# Minibinder design against a bacterial restriction endonuclease

Target sequence: MPSEINQFGWVILDVPEGAERLAIQIRQERDKMYGNIYAERETDERWVGDLGEIVFKSFLKDRKVPKTQFEWIQEDAAGRADFIMMDSSKLDVKTVKRKVPVRSDYTAQITAQHIEEDVEHYFFMSYQNNEKKMTLIGGISKAEFKKHAIYYGEGAQVHNNYTIRAGHEIYNINVTKLIPPDRWLEQFTK

Starting binder sequence: QESLFEWLRRNGRRFYEDGDFYKVFEEFFKKFPDSPITIFLLEFLEENKENGGDDDDLWFFLFVFI

Co-folded model of the target and the binder:
Amino acid sequence: MPSEINQFGWVILDVPEGAERLAIQIRQERDKMYGNIYAERETDERWVGDLGEIVFKSFLKDRKVPKTQFEWIQEDAAGRADFIMMDSSKLDVKTVKRKVPVRSDYTAQITAQHIEEDVEHYFFMSYQNNEKKMTLIGGISKAEFKKHAIYYGEGAQVHNNYTIRAGHEIYNINVTKLIPPDRWLEQFTK
Amino acid sequence: QESLFEWLRRNGRRFYEDGDFYKVFEEFFKKFPDSPITIFLLEFLEENKENGGDDDDLWFFLFVFI
């Protein structure tokens, strides 16, 4: 896959249409196999998360990570990681759809419900659906994320037009606190 | 009962082995004929055959999904 790396070390990939089609089919298969595990009826293209996993695997391949050194957990069970990395640590890939390119003043978030999942690392991506571009922003250990993230509980005002509702509590971190993709990957290949 | 994803985890490396792709795909299709993924794969392979067999989407699928 052709890629660019910007001044922040973010990897920007063009997403082929076949990858979107595959992500949609994976989502349908996961729903068929496991049902509506989270009881979410979201119409906001739930397959975007599946696309993020596909693109992350493509990134590992492009960086010549042998397929024998990681595992993609394709089963969509609650509390399961998306990947097992070379050092046996568990990784979740978090993909957010955006209409515009991610900027250095943006944040990455983890919901309070998901912070308790059994993973050691997060990797964040941003998908511009209209442009068919995925930006790989970078990763962070869960421990380091918890040190730097800001918690917004019920009733907290995140910004002028965004107040947290009950059950929608989040942890936010500025995207510049993430380790850029290639530097992040080095921790697993040492 | 083995799920599609469990089968792929056990058998996915067979798709990488030279000369085995179509035999492994036939086995996959027979085991999971009603899967949306099987249906997509059949359509994708047929499109690739009509287009001369060297589509970027085919190579993306082969090297990423499997």
């Amino acid at each position: 896959m052709p890629s660019e790396i910007n001044q922040f070390g973010w990897v920007i990939l063009d997403v082929p249409e076949g990858a979107e089609r595959l992500a949609i089919q994976i989502r349908q298969e996961r729903d068929k196999m496991y049902g509506n595990i989270y009881a979410e009826r979201e119409t906001d293209e739930r397959w975007v998360g599946d696309l993020g996993e596909i693109v992350f695997k493509s990134f590992l391949k492009d960086r010549k990570v042998p397929k024998t050194q990681f595992e993609w957990i394709q089963e969509d069970a609650a509390g399961r990681a998306d990947f097992i990395m070379m050092d046996s640590s568990k990784l979740d890939v978090k993909t957010v759809k955006r209409k515009v390119p991610v900027r250095s003043d943006y944040t990455a978030q983890i919901t309070a419900q998901h912070i308790e999942e059994d993973v050691e690392h997060y990797f964040f991506m941003s998908y511009q659906n209209n442009e068919k571009k995925m930006t790989l922003i970078g990763g962070i250990s869960k421990a380091e994320f918890k040190k730097h993230a800001i918690y917004y509980g019920e009733g907290a005002q995140v910004h002028n037009n965004y107040t947290i509702r009950a059950g929608h509590e989040i942890y936010n971190i500025n995207v510049t606190k993430l380790i850029p993709p290639d530097r992040w990957l080095e921790q697993f290949t040492k | 009962q083995e799920s599609l994803f469990e089968w792929l985890r056990r058998n996915g490396r067979r798709f990488y082995e030279d000369g085995d792709f179509y035999k492994v795909f036939e086995e996959f299709f027979k085991k999971f004929p009603d899967s949306p993924i099987t249906i997509f794969l059949l359509e994708f392979l047929e499109e690739n055959k009509e287009n001369g067999g060297d589509d970027d989407d085919l190579w993306f699928f082969l090297f990423v999904f499997i």

All structures and binding effects described here are computed, and none has been measured.

## Candidate 1

Leu4Ile, Phe5Leu and Asp57Glu in the binder are together predicted to weaken binding. The first two alter hydrophobic side chains in helix 1, and the third lengthens an acid in helix 4. Neither this candidate nor the start docks convincingly, so contacts offer no explanation. The start remains the working design.

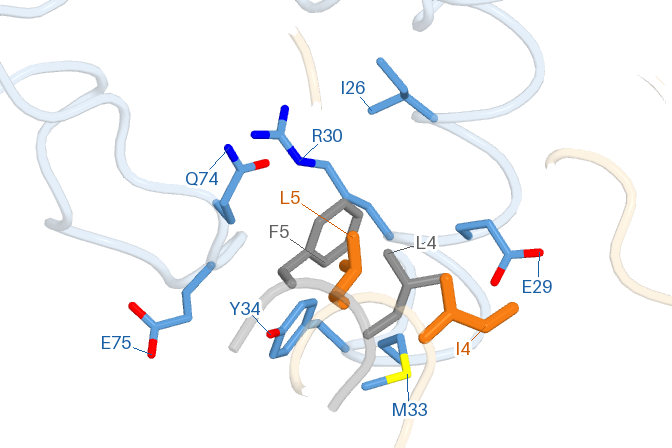
Phe5Leu and Leu4Ile near target Ile26, Glu29 and Arg30, with old side chains in gray, new ones in orange and target residues in blue. Only one of the repeated predictions is pictured each time, with dashes for its possible hydrogen bonds; some don't hold up in repeat predictions, and the text doesn't count them.

## Candidate 2

Arg9Ser is predicted to weaken binding and is dropped. It removes a long, positive side chain from helix 1. That charge may suit acidic groups on the target, but there is no reliable pose to confirm it.

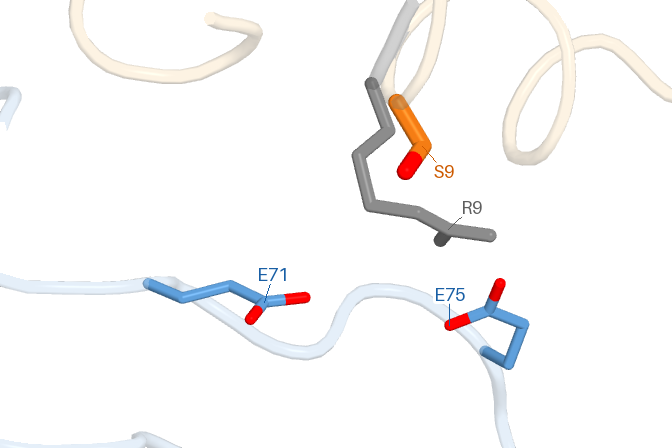
Arg9Ser with target Glu71 and Glu75.

## Candidate 3

With Glu6Gly and Asp34Glu, predicted binding is essentially unchanged. Helix 1 loses an acid and a loop acid grows longer, yet the binder's placement stays uncertain. Neither is kept.

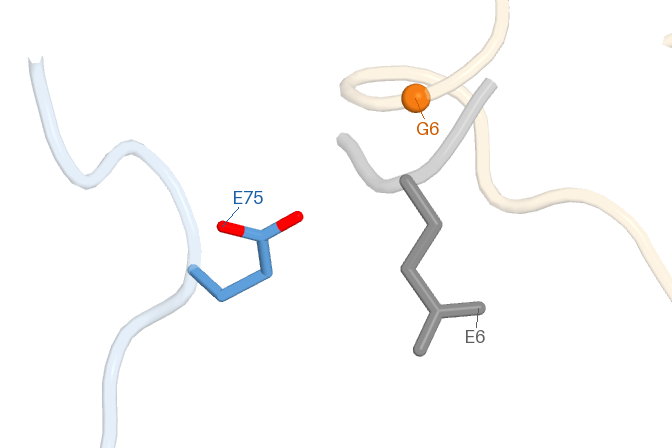
Glu6Gly with target Glu75.

## Candidate 4

The combination of Arg13Phe, Ile37Val and Phe63Pro is expected to weaken binding. Proline may disrupt helix 4, but with helices 1 and 3 also altered and no dependable pose, the cause is unresolved. The start is retained.

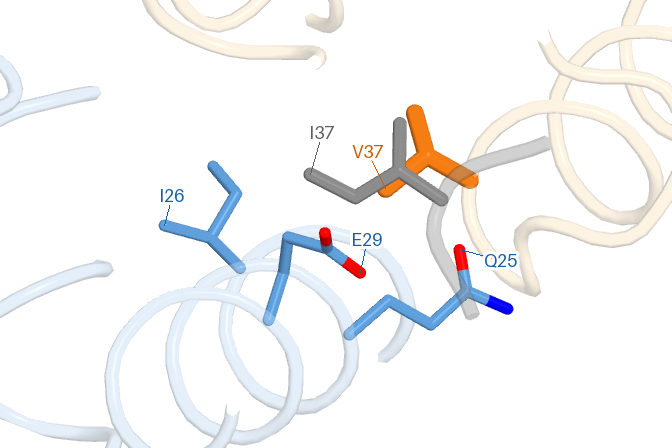
Ile37Val with target Gln25, Ile26 and Glu29.

## Candidate 5

Asp57Asn leaves predicted binding about the same. Neutralizing this helix 4 acid is not enough to settle the binder on the target, and the working design stays as it is.

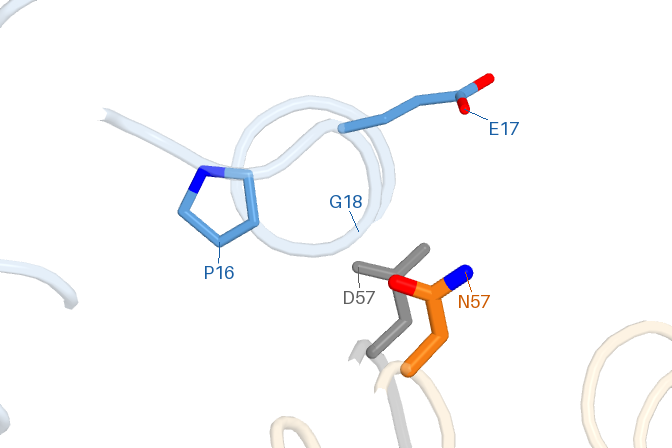
Asp57Asn with target Pro16, Glu17 and Gly18.

## Candidate 6

Glu6Arg, Asp57Asn and Phe60Trp are predicted to strengthen binding, and this becomes the working design. A credible pose now appears. In helix 4, the binder's Trp60 lies against target Met1, Pro16, Gly18, Ala19 and Ile54, a mostly nonpolar patch suited to a broad ring. Binder Asn57 hydrogen-bonds to target Arg21, while binder Arg6 grazes target Glu75, where an acid might be repelled. Asp57Asn made little difference alone, so the gain probably needs at least one of the other two.

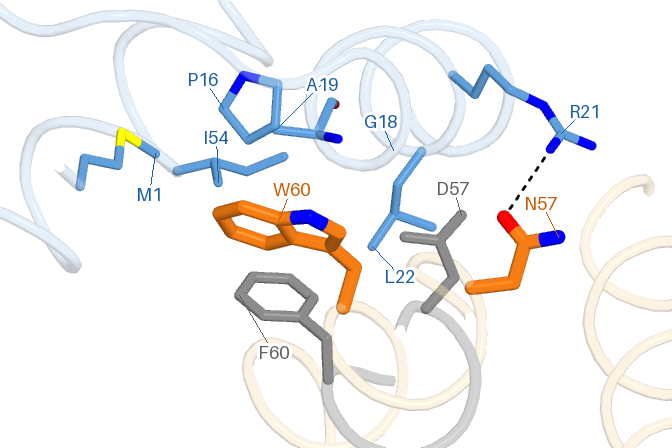
Phe60Trp and Asp57Asn with target Met1, Pro16, Ala19, Arg21 and Ile54, the earlier binder overlaid on the candidate's pose.

## Candidate 7

Ile37Val, Phe44Trp and Leu62Ile are predicted to weaken binding sharply, and the pose becomes unreliable. Of the three original binder residues, only Ile37 has a steady contact, with target Gln25. Shortening it may loosen that packing, though the other substitutions could disturb the binder's own helices. None is kept.

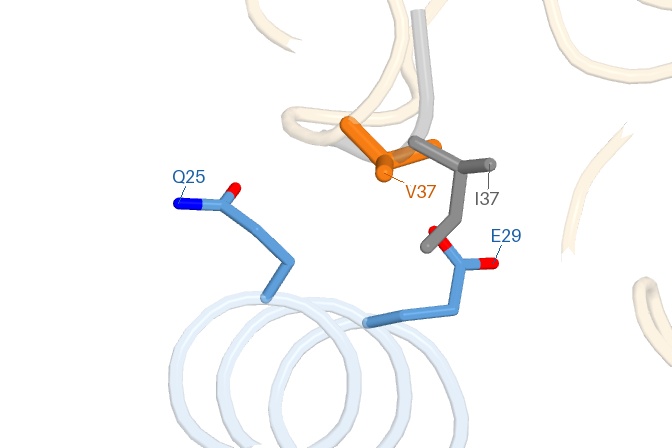
Ile37Val with target Gln25 and Glu29, the candidate overlaid on the working design's pose.

## Candidate 8

Ser3Asn, Leu4Phe and Phe5Tyr greatly weaken predicted binding and are discarded. In the working design, Ser3 hydrogen-bonds to target Glu75, Leu4 rests on target Glu29, and Phe5 fits among target Ile26, Glu29, Arg30 and Gln74. All three replacements are larger and may crowd this area, since no convincing pose survives.

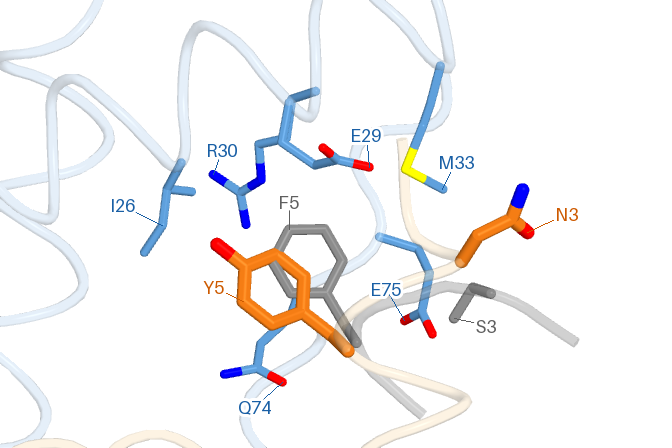
Phe5Tyr and Ser3Asn with target Ile26, Glu29, Arg30 and Glu75, the candidate overlaid on the working design's pose.

## Candidate 9

Tyr16His with Phe65Leu is predicted to strengthen binding greatly, and both are carried forward. In helix 4, Phe65 only brushes target Leu22, whereas Leu65 packs against target Leu22 and Ile26. A flexible aliphatic side chain plausibly fits this pair better than a flat ring. Binder position 16 has no steady contact either way, though an indirect effect remains possible. Elsewhere, binder Trp60 gains a hydrogen bond to target Ser58, while binder Ser3 and Arg9 lose polar links to target Glu75.

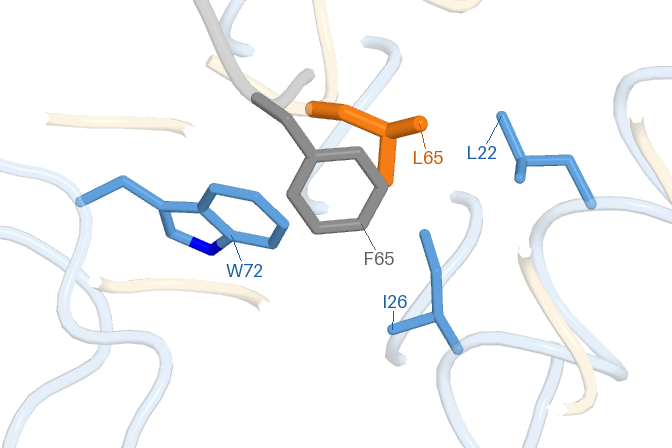
Phe65Leu with target Leu22, Ile26 and Trp72.

## Candidate 10

Phe5Tyr, Ser35Arg and Phe63Asp bring a large predicted weakening of binding and are not kept. Binder Tyr5 loses the contacts Phe5 makes with target Arg30 and Met33, and picks up target Glu75. Loop residue Arg35 trades serine's hydrogen bond to target Glu29 for a salt bridge. Binder Asp63 pairs with target Lys61 but gives up target Lys67. The new charge pairs, perhaps weakened by exposure to water, apparently cannot offset the lost contacts.

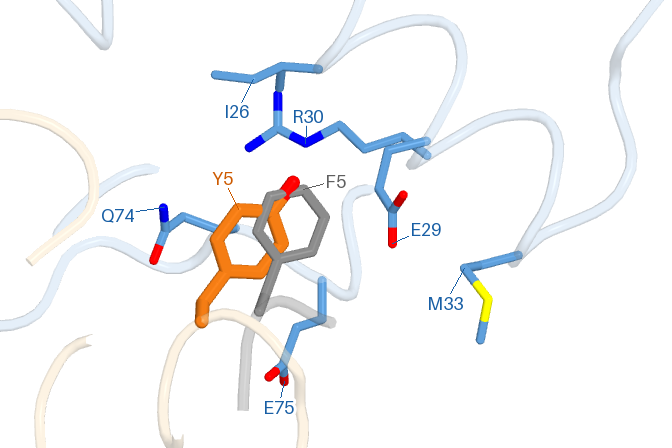
Phe5Tyr with target Glu29, Arg30, Met33, Gln74 and Glu75.

## Candidate 11

Trp60Phe, a single reversion, is predicted to weaken binding. The smaller ring still touches target Met1 and Ala19 but no longer reaches target Pro16, Ile54 or Ser58. It also lacks the indole NH that can donate a hydrogen bond to that serine. Both size and polarity therefore seem to favor tryptophan, which stays.

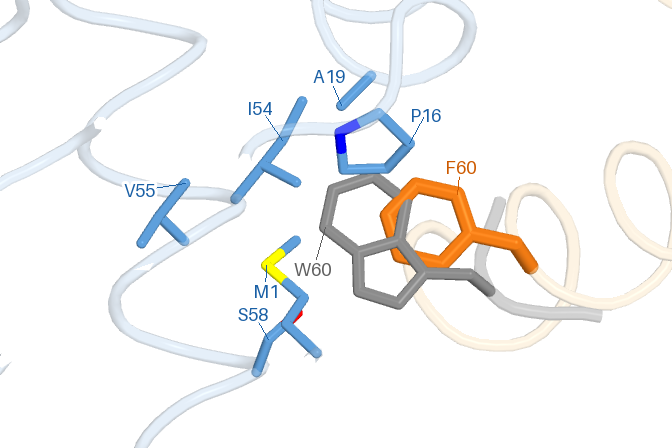
Trp60Phe with target Met1, Pro16, Ala19, Ile54 and Ser58.

## Candidate 12

Leu4Gly, Arg9Tyr and Glu47Gln weaken binding in the prediction, leaving the working design in place. Binder Gly4 exchanges packing on target Glu29 for a backbone hydrogen bond. Where binder Arg9 skims target Trp72 and Gln74, Tyr9 packs on both and on target Lys57, and hydrogen-bonds to the Trp72 backbone. However, neutral Gln47 in helix 3 loses the salt bridge to target Arg21. That loss, or glycine loosening helix 1, may outweigh the added contacts.

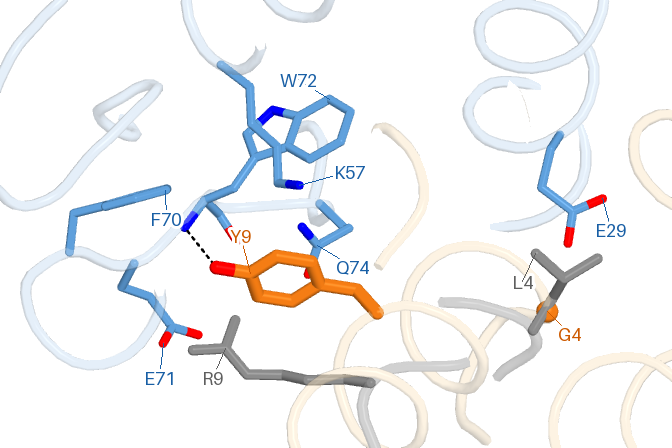
Arg9Tyr and Leu4Gly with target Glu29, Lys57, Trp72 and Gln74.

## Candidate 13

Phe61Tyr, Phe63Tyr and Leu65Trp, all in helix 4, are predicted to weaken binding substantially. Binder Tyr61 loses its packing on target Gly18 and Leu22, and binder Tyr63 keeps target Lys67 but loses target Lys61. Bulky Trp65 leaves target Ile26 and spreads onto target Gly18, Ala19 and Ile54, while binder Trp60 loses target Met1 and Pro16. The added bulk seems to shift the helix, and the set is rejected.

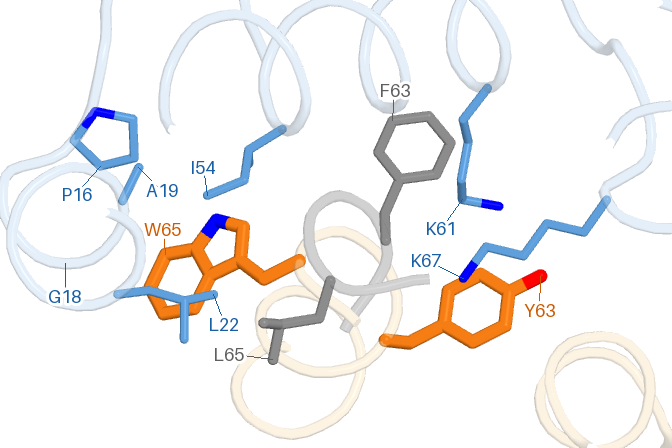
Leu65Trp and Phe63Tyr with target Ala19, Leu22, Ile54, Lys61 and Lys67, the working design overlaid on the candidate's pose.

## Candidate 14

For Arg9Phe, Val64Ile and Leu65Met, the model predicts much weaker binding and finds no reliable pose. In the working design, which is retained, Val64 packs on target Ile54 and makes a backbone hydrogen bond to target Lys57, while Leu65 covers target Leu22 and Ile26. These sites may be sensitive to shape, but the simultaneous loss of charge at binder position 9 could also be responsible.

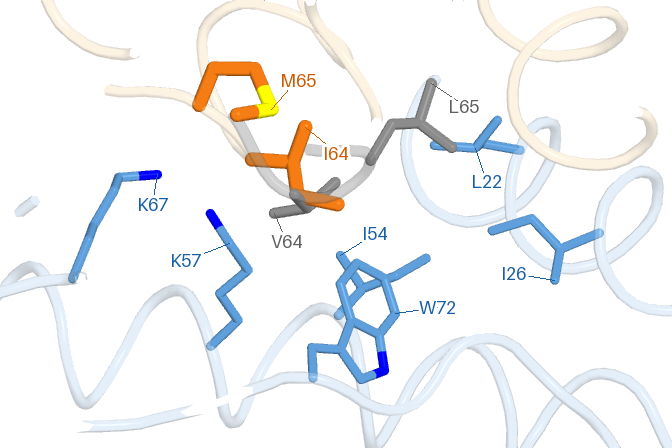
Val64Ile and Leu65Met with target Leu22, Ile26, Ile54 and Lys57.

## Candidate 15

Phe61Asp is predicted to weaken binding severely and is discarded. The binder's Phe61 lies on target Gly18 and Leu22, and with aspartate the pose is no longer dependable. A short, charged side chain probably cannot cover this nonpolar surface and would be costly to bury.

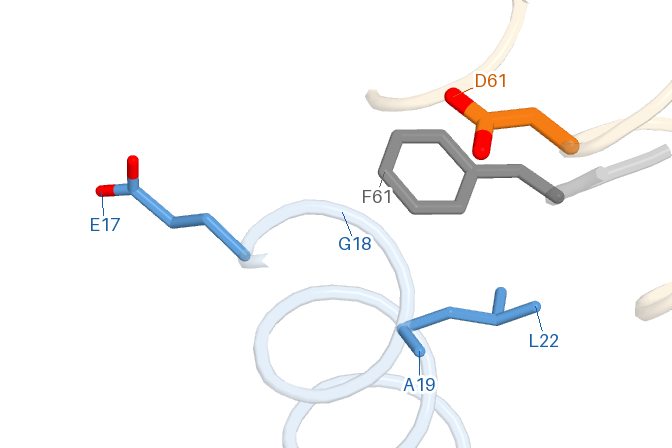
Phe61Asp with target Glu17, Gly18, Ala19 and Leu22.

## Candidate 16

Leu4Val, Gly53Lys and Phe63Ser are predicted to strengthen binding and enter the working design. Binder Val4 still packs on target Glu29, and loop position 53 has no steady contact before or after. Binder Ser63 keeps target Lys61 but loses target Lys67. Meanwhile, binder Pro36 gains packing on target Glu29, and binder Val64 on target Ser58. Smaller side chains may let the binder sit closer, but no single substitution can be credited.

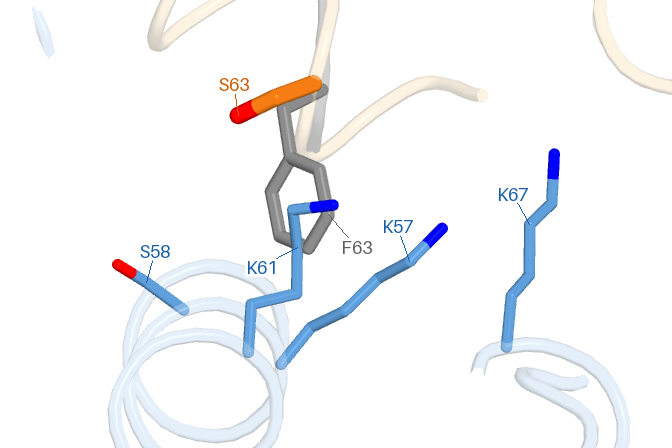
Phe63Ser with target Lys57, Ser58, Lys61 and Lys67.

## Candidate 17

Phe44Trp is predicted to strengthen binding and is kept. In helix 3, Phe44 makes only glancing contact with target Glu17, Gly18 and Arg21. The larger Trp44 packs against Glu17 and Gly18, probably because glycine leaves room for a ring, and neighboring binder Glu43 gains a salt bridge to target Arg21. The loss in candidate 7 thus likely came from the accompanying substitutions or the earlier background.

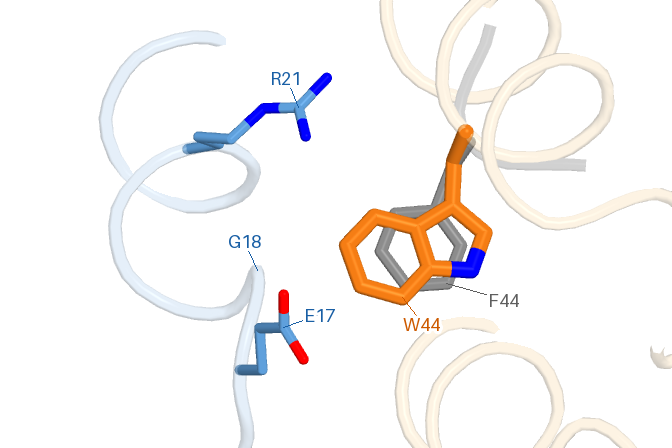
Phe44Trp with target Glu17, Gly18 and Arg21.

## Final design

Candidate 17 is the best design overall, with a confidently modelled interface and far stronger predicted binding than the start. It carries Leu4Val, Glu6Arg, Tyr16His, Phe44Trp, Gly53Lys, Asp57Asn, Phe60Trp, Phe63Ser and Phe65Leu.

Final binder sequence: QESVFRWLRRNGRRFHEDGDFYKVFEEFFKKFPDSPITIFLLEWLEENKENGKDDDNLWWFLSVLI

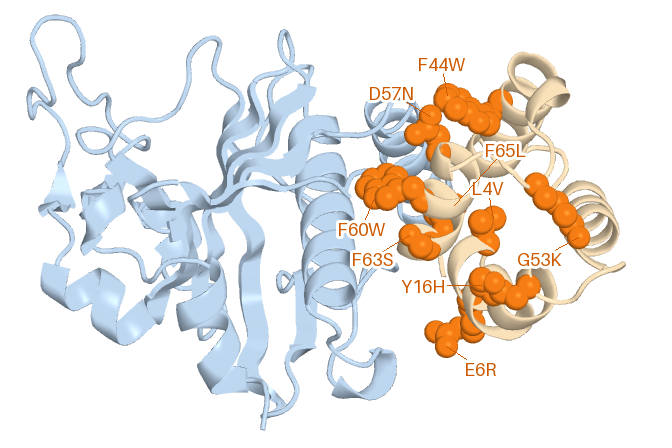
The final complex, with the target in pale blue, the binder in pale orange and side chains that differ from the start as orange spheres.

## What the target wants from a binder

The predictions favor hydrophobic side chains matched in size to the target surface from Pro16 to Ile26 and around Ile54. Single substitutions give the clearest support to binder Trp60, which also hydrogen-bonds to target Ser58, and to binder Phe61 and Trp44 over target Gly18. Binder Phe5, Ile37, Phe40, Val64 and Leu65 extend the packing, though none is tested alone.

Around this core, the models favor complementary polar groups. Binder Glu43 and Glu47 pair with target Arg21, and binder Arg6 and Arg9 with target Glu75. Small binder residues Ser3 and Ser35 hydrogen-bond to target Glu75 and Glu29, respectively.

The predictions argue against an acid at binder position 61, a smaller ring at 60 and replacing Arg9. Tyrosine at 5 or 61, valine at 37 and tryptophan at 65 also look unfavorable, although each appears only alongside other changes. New salt bridges or extra contacts do not by themselves improve predicted binding, especially when existing packing is lost.